# Shaping a minibinder against lumazine synthase

The target is 6,7-dimethyl-8-ribityllumazine synthase from Actinomycetes: MAGSKKTPEAPLDASGLRIAIVVAEFNARITERLLEGARECLAKDGVPDEAVVVVRVPGSFELPLAAQILAGRGVDAIVALGCVVRGDTPHFEYVSQAATYGLQRVALDTGVPVAFGVLTTEDFAQAEARAGGAEGNKGSDAAQTAIEMALLLRSTKS

The starting design is an 85-residue minibinder: SLEDATPEAARRRAEELFRESGSLREFAKLAQDFLFDVYDELKEAAAEGDEEAARLLKVFIKFAKRFMSDLEERLFEEAQEEAQR

Modelled complex:
């Protein structure tokens, strides 16, 4: 058979993936809903509970360091979950930028996909809407992206 | 409750929570739960047509947004100080 050329398309084989979730504790009412959405997505796509590790950090500023550590432990992808709501000072911008840049840096430096499930919103209503409300669940979307990227990397590293 | 929904009442309640807390992190958890509870009550009452709740919701959102941002900053500063020990 000369058909050993394979462009395998096996998105349904998420059962072999190991996924890390790093979740910020600040704004827990929101971030725990993001976590629930992410876990539901992973389970629905066949990632068993024992293949998922969850690490909690104080706030979104701490997400990149935790992700970097987890990237060194042989996971196929990382889901980063957090919620930053704008206040009156530049703190919102600093934390949002630190989380965004730091998580992107981890992915590029380690080659482990880091799915971005960090809400950066103007108020709590916007955050709630995107954590299981009318606008869906950003945590679920991030988990789906993590699976897709993990499978993509497997298919391109053959 | 709606009795806690004015900025003055919410600030007073937050001060009580602070005095009862053993750490900034414990205070933050209690304060967040309180603020979300009031927000949810105002939102529900406003959706049912309570005009006073709708007015209070607008004022409360502004207060809570500022309060939570200040709280996050204080937690950030505390974490930085601990890292330098």
């Amino acid at each position: 058979m000369a058909g050993s050329k394979k462009t395998p398309e096996a998105p349904l084989d998420a059962s072999g993936l190991r996924i890390a979730i790093v979740v910020a504790e600040f704004n827990a009412r929101i971030t725990e809903r993001l976590l629930e959405g992410a876990r539901e997505c992973l389970a629905k796509d066949g990632v068993p509970d024992e293949a998922v590790v969850v690490v909690r950090v104080p706030g979104s500023f701490e997400l990149p360091l935790a992700a970097q550590i987890l990237a060194g432990r042989g996971v196929d992808a990382i889901v980063a979950l957090g919620c930053v709501v704008r206040g009156d000072t530049p703190h919102f911008e600093y934390v949002s930028q630190a989380a965004t840049y730091g998580l992107q840096r981890v992915a590029l430096d380690t080659g482990v996909p880091v799915a971005f499930g960090v809400l950066t919103t103007e108020d709590f209503a916007q955050a709630e809407a995107r954590a299981g409300g009318a606008e869906g669940n950003k945590g679920s979307d991030a988990a789906q992206t993590a699976i897709e990227m993990a499978l993509l990397l497997r298919s391109t590293k053959s | 409750s709606l009795e806690d929904a004015t900025p003055e009442a919410a600030r007073r309640r937050a001060e009580e929570l602070f005095r009862e807390s053993g750490s900034l992190r414990e205070f933050a958890k209690l304060a967040q739960d309180f603020l979300f509870d009031v927000y949810d009550e105002l939102k529900e009452a406003a959706a049912e047509g309570d005009e006073e709740a709708a007015r209070l919701l607008k004022v409360f959102i502004k207060f809570a947004k500022r309060f939570m941002s200040d709280l996050e900053e204080r937690l950030f500063e505390e974490a930085q100080e601990e890292a330098q020990r």

The target site combines nonpolar side chains (Phe26, Ile30, Phe61, Phe124) with charged and polar ones (Arg29, Asp88, Thr89, His91, Glu128). The binder faces it with helices 2 and 3. Each design adds one substitution to the incumbent, the best design so far, and is compared with it. All structures and binding changes here are computed predictions, not laboratory measurements.

## Helix 3 and the charged edge of helix 2

Q: What does tyrosine in place of the binder's Glu72, on helix 3, do?

A: It is predicted to impair binding. Glu72 rests against the target's Phe26 and His91, whereas the tyrosine design cannot be placed reliably. A rigid ring may fit poorly there.

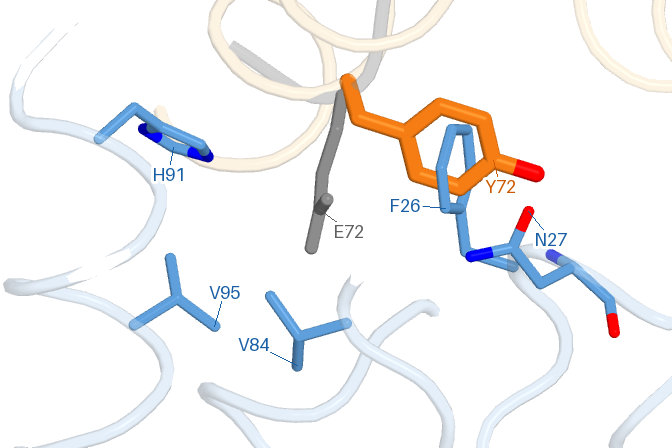
Tyrosine (orange) in place of Glu72 (gray), overlaid on the earlier pose, with target Phe26 and His91 (blue). Here and below, any dashes link polar atoms that lie close in one sampled model; the text goes by what most predictions agree on, which may be fewer bonds.

Q: How does arginine in place of Ile61, on the same helix, fare?

A: This design is expected to be a stronger binder and becomes the incumbent. Ile61 only grazes the target's Asp123, and arginine makes no lasting target contact, so contacts do not explain the gain.

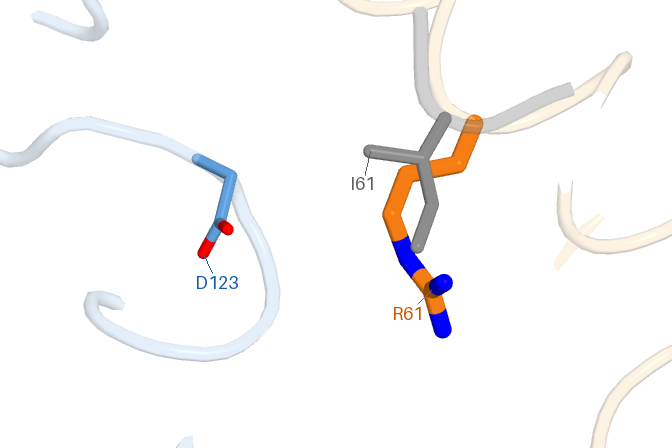
Arginine in place of Ile61, with target Asp123.

Q: What follows from alanine in place of Lys43, on binder helix 2?

A: A weaker binder is expected. Lys43 forms a salt bridge with the target's Glu128, which alanine cannot supply, and the new design's placement is uncertain.

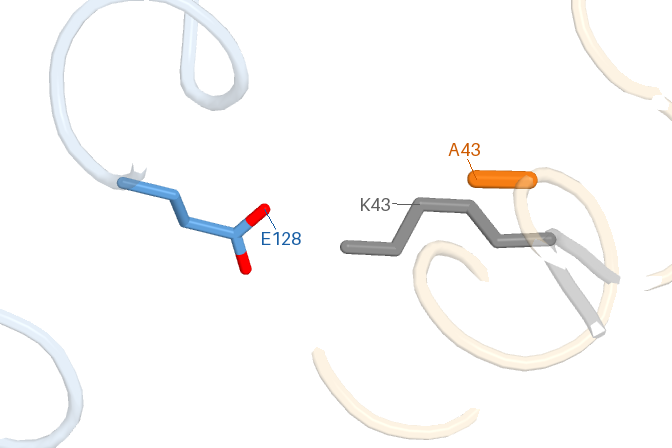
Alanine in place of Lys43, with target Glu128.

Q: With Arg61 now in the binder, what does tyrosine in place of Glu72 do?

A: It is predicted to impair binding greatly. Glutamate's packing against the target's Phe26 and His91 again gives way to an uncertain pose.

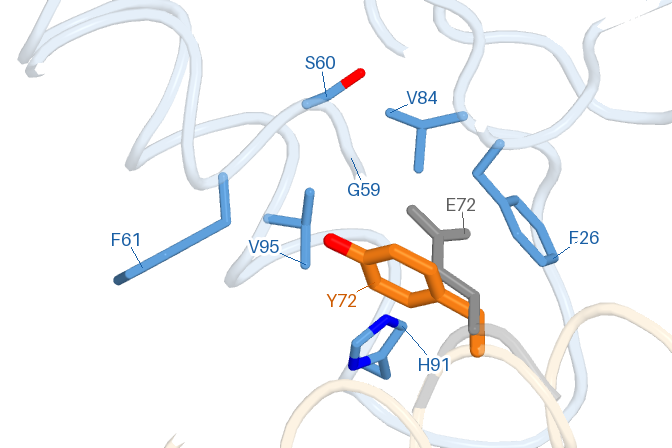
Tyrosine in place of Glu72, overlaid on the earlier pose, with target Phe26, Phe61 and His91.

## Polar side chains along both helices

Q: What about proline in place of Arg66, on binder helix 3?

A: The design is expected to be a much weaker binder. Arg66 lies against the target's Asp88 in a salt bridge, while the proline design has no dependable pose. Proline removes the charge and may also distort the helix.

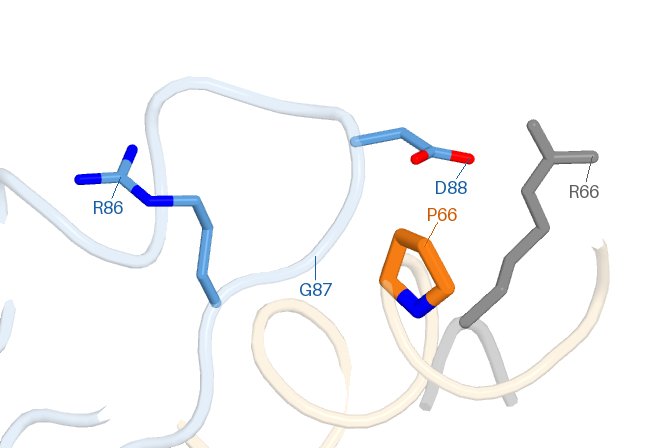
Proline in place of Arg66, overlaid on the earlier pose, with target Arg86, Gly87 and Asp88.

Q: How does helix 3 respond to tryptophan in place of the binder's Glu73?

A: The substitution is predicted to impair binding severely. Glu73 hydrogen-bonds to the target's Thr89 and touches its His91. Tryptophan leaves the pose unresolved, perhaps because its bulky ring cannot replace a carboxylate as a hydrogen-bond acceptor.

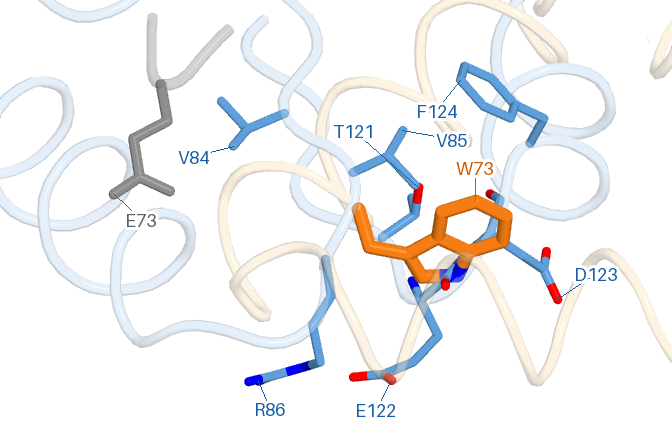
Tryptophan in place of Glu73, overlaid on the earlier pose, with target Arg86, Glu122 and Phe124.

Q: What happens with valine in place of the binder's Lys43?

A: Valine is predicted to impair binding. As with alanine, no reliable pose emerges. Neither residue can pair with the target's Glu128, which suggests that lysine's charge and reach matter.

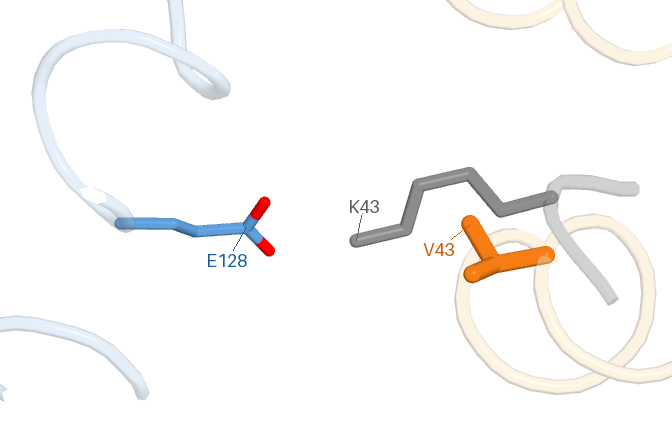
Valine in place of Lys43, with target Glu128.

Q: And tryptophan in place of the binder's Glu72?

A: A far weaker binder is expected. Its placement is uncertain, and the space glutamate occupies beside the target's Phe26 and His91 may not admit so large a ring.

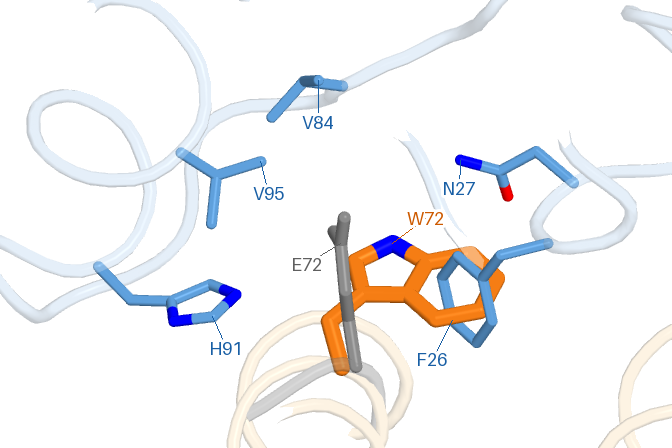
Tryptophan in place of Glu72, overlaid on the earlier pose, with target Phe26 and His91.

Q: What does leucine in place of the binder's Arg66 do?

A: It is predicted to impair binding sharply, leaving no trustworthy pose. Leucine suits helices but cannot form the salt bridge to the target's Asp88, so helix distortion alone is unlikely to explain this position's sensitivity.

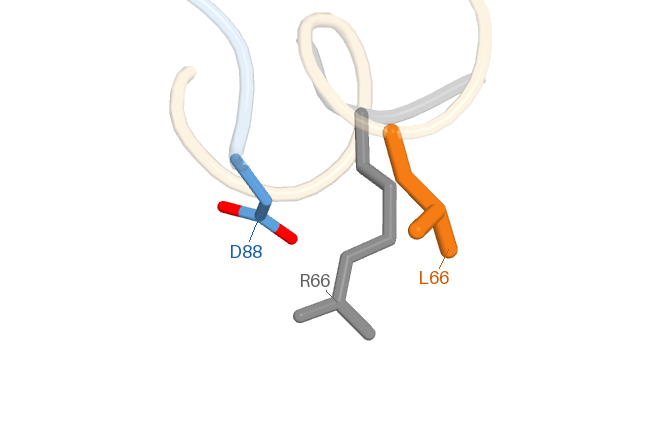
Leucine in place of Arg66, overlaid on the earlier pose, with target Asp88.

Q: How does tyrosine in place of the binder's Arg66 compare with the incumbent?

A: It is expected to give a much weaker binder, again without a settled pose. Tyrosine offers size and a hydroxyl, but like proline and leucine it lacks the positive charge that the target's Asp88 appears to favor.

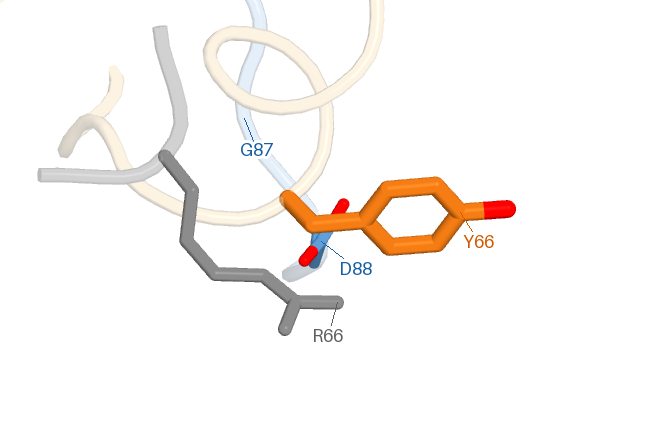
Tyrosine in place of Arg66, overlaid on the earlier pose, with target Gly87 and Asp88.

Q: What comes of alanine in place of Gln32, on binder helix 2?

A: This is predicted to impair binding greatly. Gln32 leans on the target's Phe26 and hydrogen-bonds to the target backbone at Asn27 and Ala28. A methyl group cannot make those bonds, which may explain why the pose becomes doubtful.

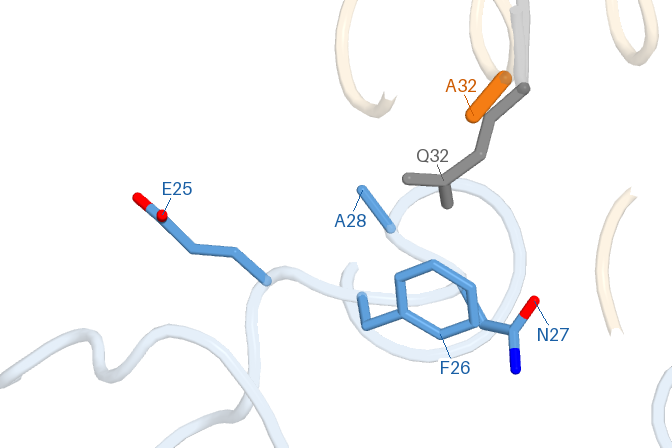
Alanine in place of Gln32, with target Phe26, Asn27 and Ala28.

Q: What about asparagine in place of the binder's Glu72?

A: The result is expected to be a far weaker binder, with no clear pose. Since a smaller polar residue also loses, bulk is not the whole story. Glutamate's length and charge may both suit the target's Phe26 and His91 region.

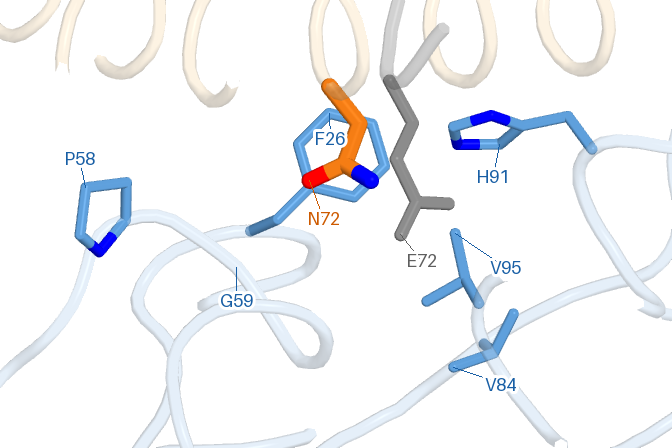
Asparagine in place of Glu72, with target Phe26 and His91.

## The target's phenylalanines and Arg29

Q: What is the effect of leucine in place of Phe76, on binder helix 3?

A: It is predicted to improve binding greatly, and joins Arg61 in the incumbent. Like phenylalanine, leucine nestles against the target's Phe61 and His91. Elsewhere, binder Lys65 gains contact with target Phe124 and binder Glu72 gains a hydrogen bond to target His91, while binder Gln32 loses its bond to target Ala28. The smaller side chain may let helix 3 settle more snugly.

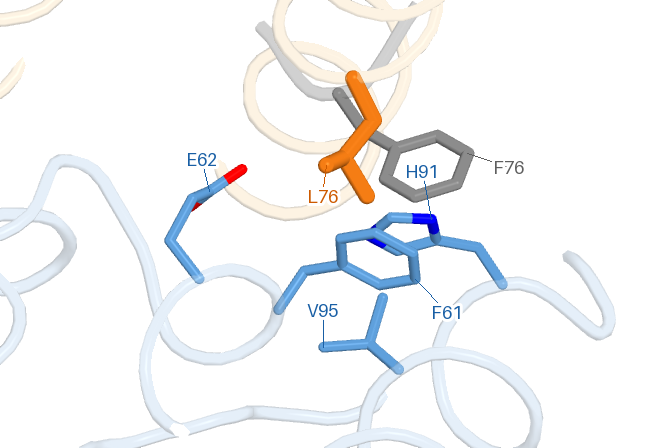
Leucine in place of Phe76, with target Phe61 and His91.

Q: How does glutamine in place of Asp33, on binder helix 2, fare?

A: A much weaker binder is expected. In the incumbent, Asp33 only brushes the target's Arg29, and glutamine finds no stable partner. The binder also loses Asp37's salt bridge to Arg29 and Lys65's contact with target Phe124, though its Ser69 gains a hydrogen bond to target His91. Negative charge here may help position Arg29.

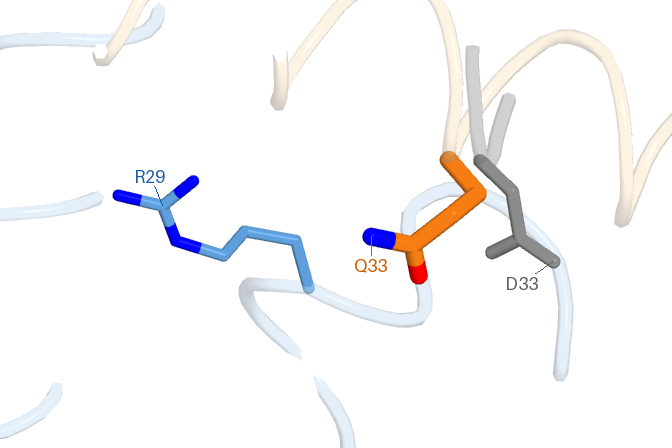
Glutamine in place of Asp33, with target Arg29.

Q: What does tyrosine in place of Met68, on binder helix 3, do?

A: It is predicted to impair binding severely. Met68 touches both Phe26 and Phe124 of the target, while the tyrosine design lacks a reliable pose. Flexible methionine probably fits these rings as a rigid, polar-tipped side chain cannot.

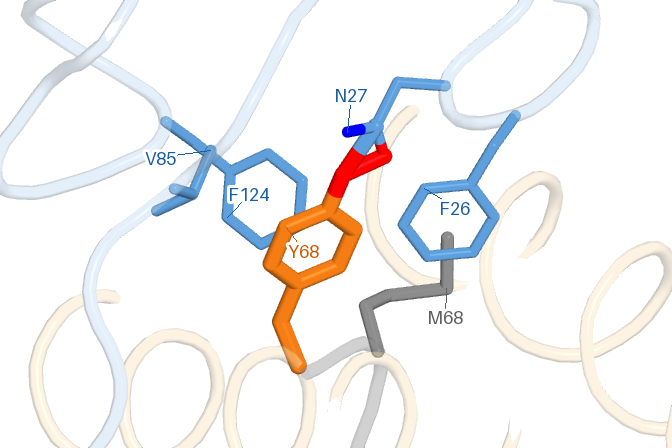
Tyrosine in place of Met68, with target Phe26 and Phe124.

Q: What follows from phenylalanine in place of Asp37, on binder helix 2?

A: This design is expected to be a far weaker binder. The salt bridge to the target's Arg29 disappears, and the ring makes no consistent target contact. The binder's Tyr39 and Lys65 also leave target Phe124. A new salt bridge from binder Lys29 to target Glu25 and a restored bond from binder Gln32 to target Ala28 apparently do not compensate, and binder Lys43 now sits near the like-charged Arg29.

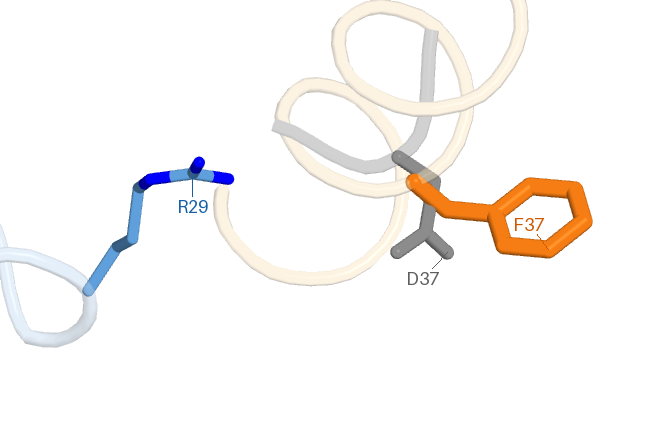
Phenylalanine in place of Asp37, with target Arg29.

Q: What happens with methionine in place of Ala64, on binder helix 3?

A: Methionine is predicted to improve binding greatly and is kept. Alanine scarcely reaches the target's Phe124, whereas methionine lies against the ring, probably burying more nonpolar surface.

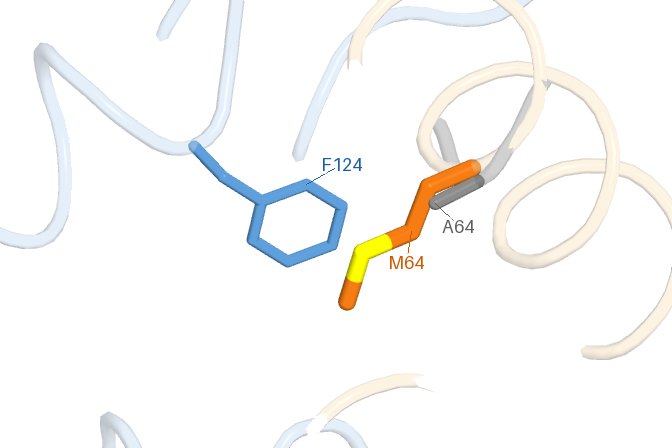
Methionine in place of Ala64, with target Phe124.

## The whole interface

The best design carries Arg61, Met64 and Leu76, has a confidently modelled interface, and is expected to be a far stronger binder than the starting design: SLEDATPEAARRRAEELFRESGSLREFAKLAQDFLFDVYDELKEAAAEGDEEAARLLKVFRKFMKRFMSDLEERLLEEAQEEAQR

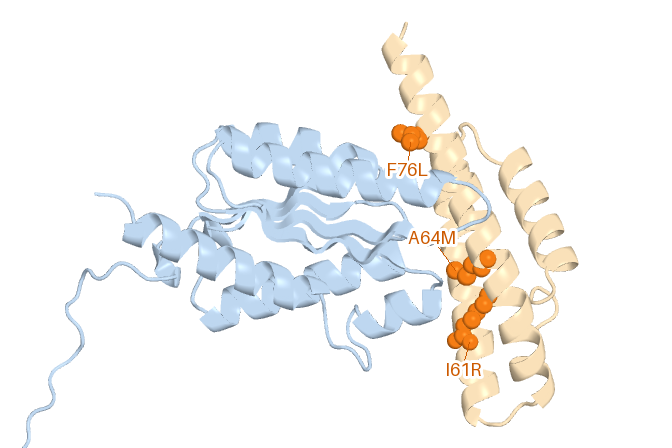
The final complex, with the target pale blue, the binder pale orange and the substituted Arg61, Met64 and Leu76 as orange spheres.

The predictions favor a nonpolar center. The binder's Phe36, Met64 and Met68 cover target Phe124, its Met68, Leu71 and Leu75 cover target Phe26, and its Leu76 meets target Phe61. Fit seems to count more than size, with methionine preferred to alanine at 64 but leucine to phenylalanine at 76. Arginine is favored at binder position 61, though no contact shows why.

Around that center, they favor matched polar partners: the binder's Asp33 and Asp37 for target Arg29, its Lys43 for target Glu128, and its Arg66 for target Asp88. They also favor keeping the hydrogen bonds from the binder's Gln32, Glu72 and Glu73 to the target's Asn27 backbone, His91 and Thr89, respectively. They disfavor replacing these charges with neutral side chains, trimming Gln32 to alanine, or putting aromatic rings at binder positions 37, 66, 68, 72 and 73.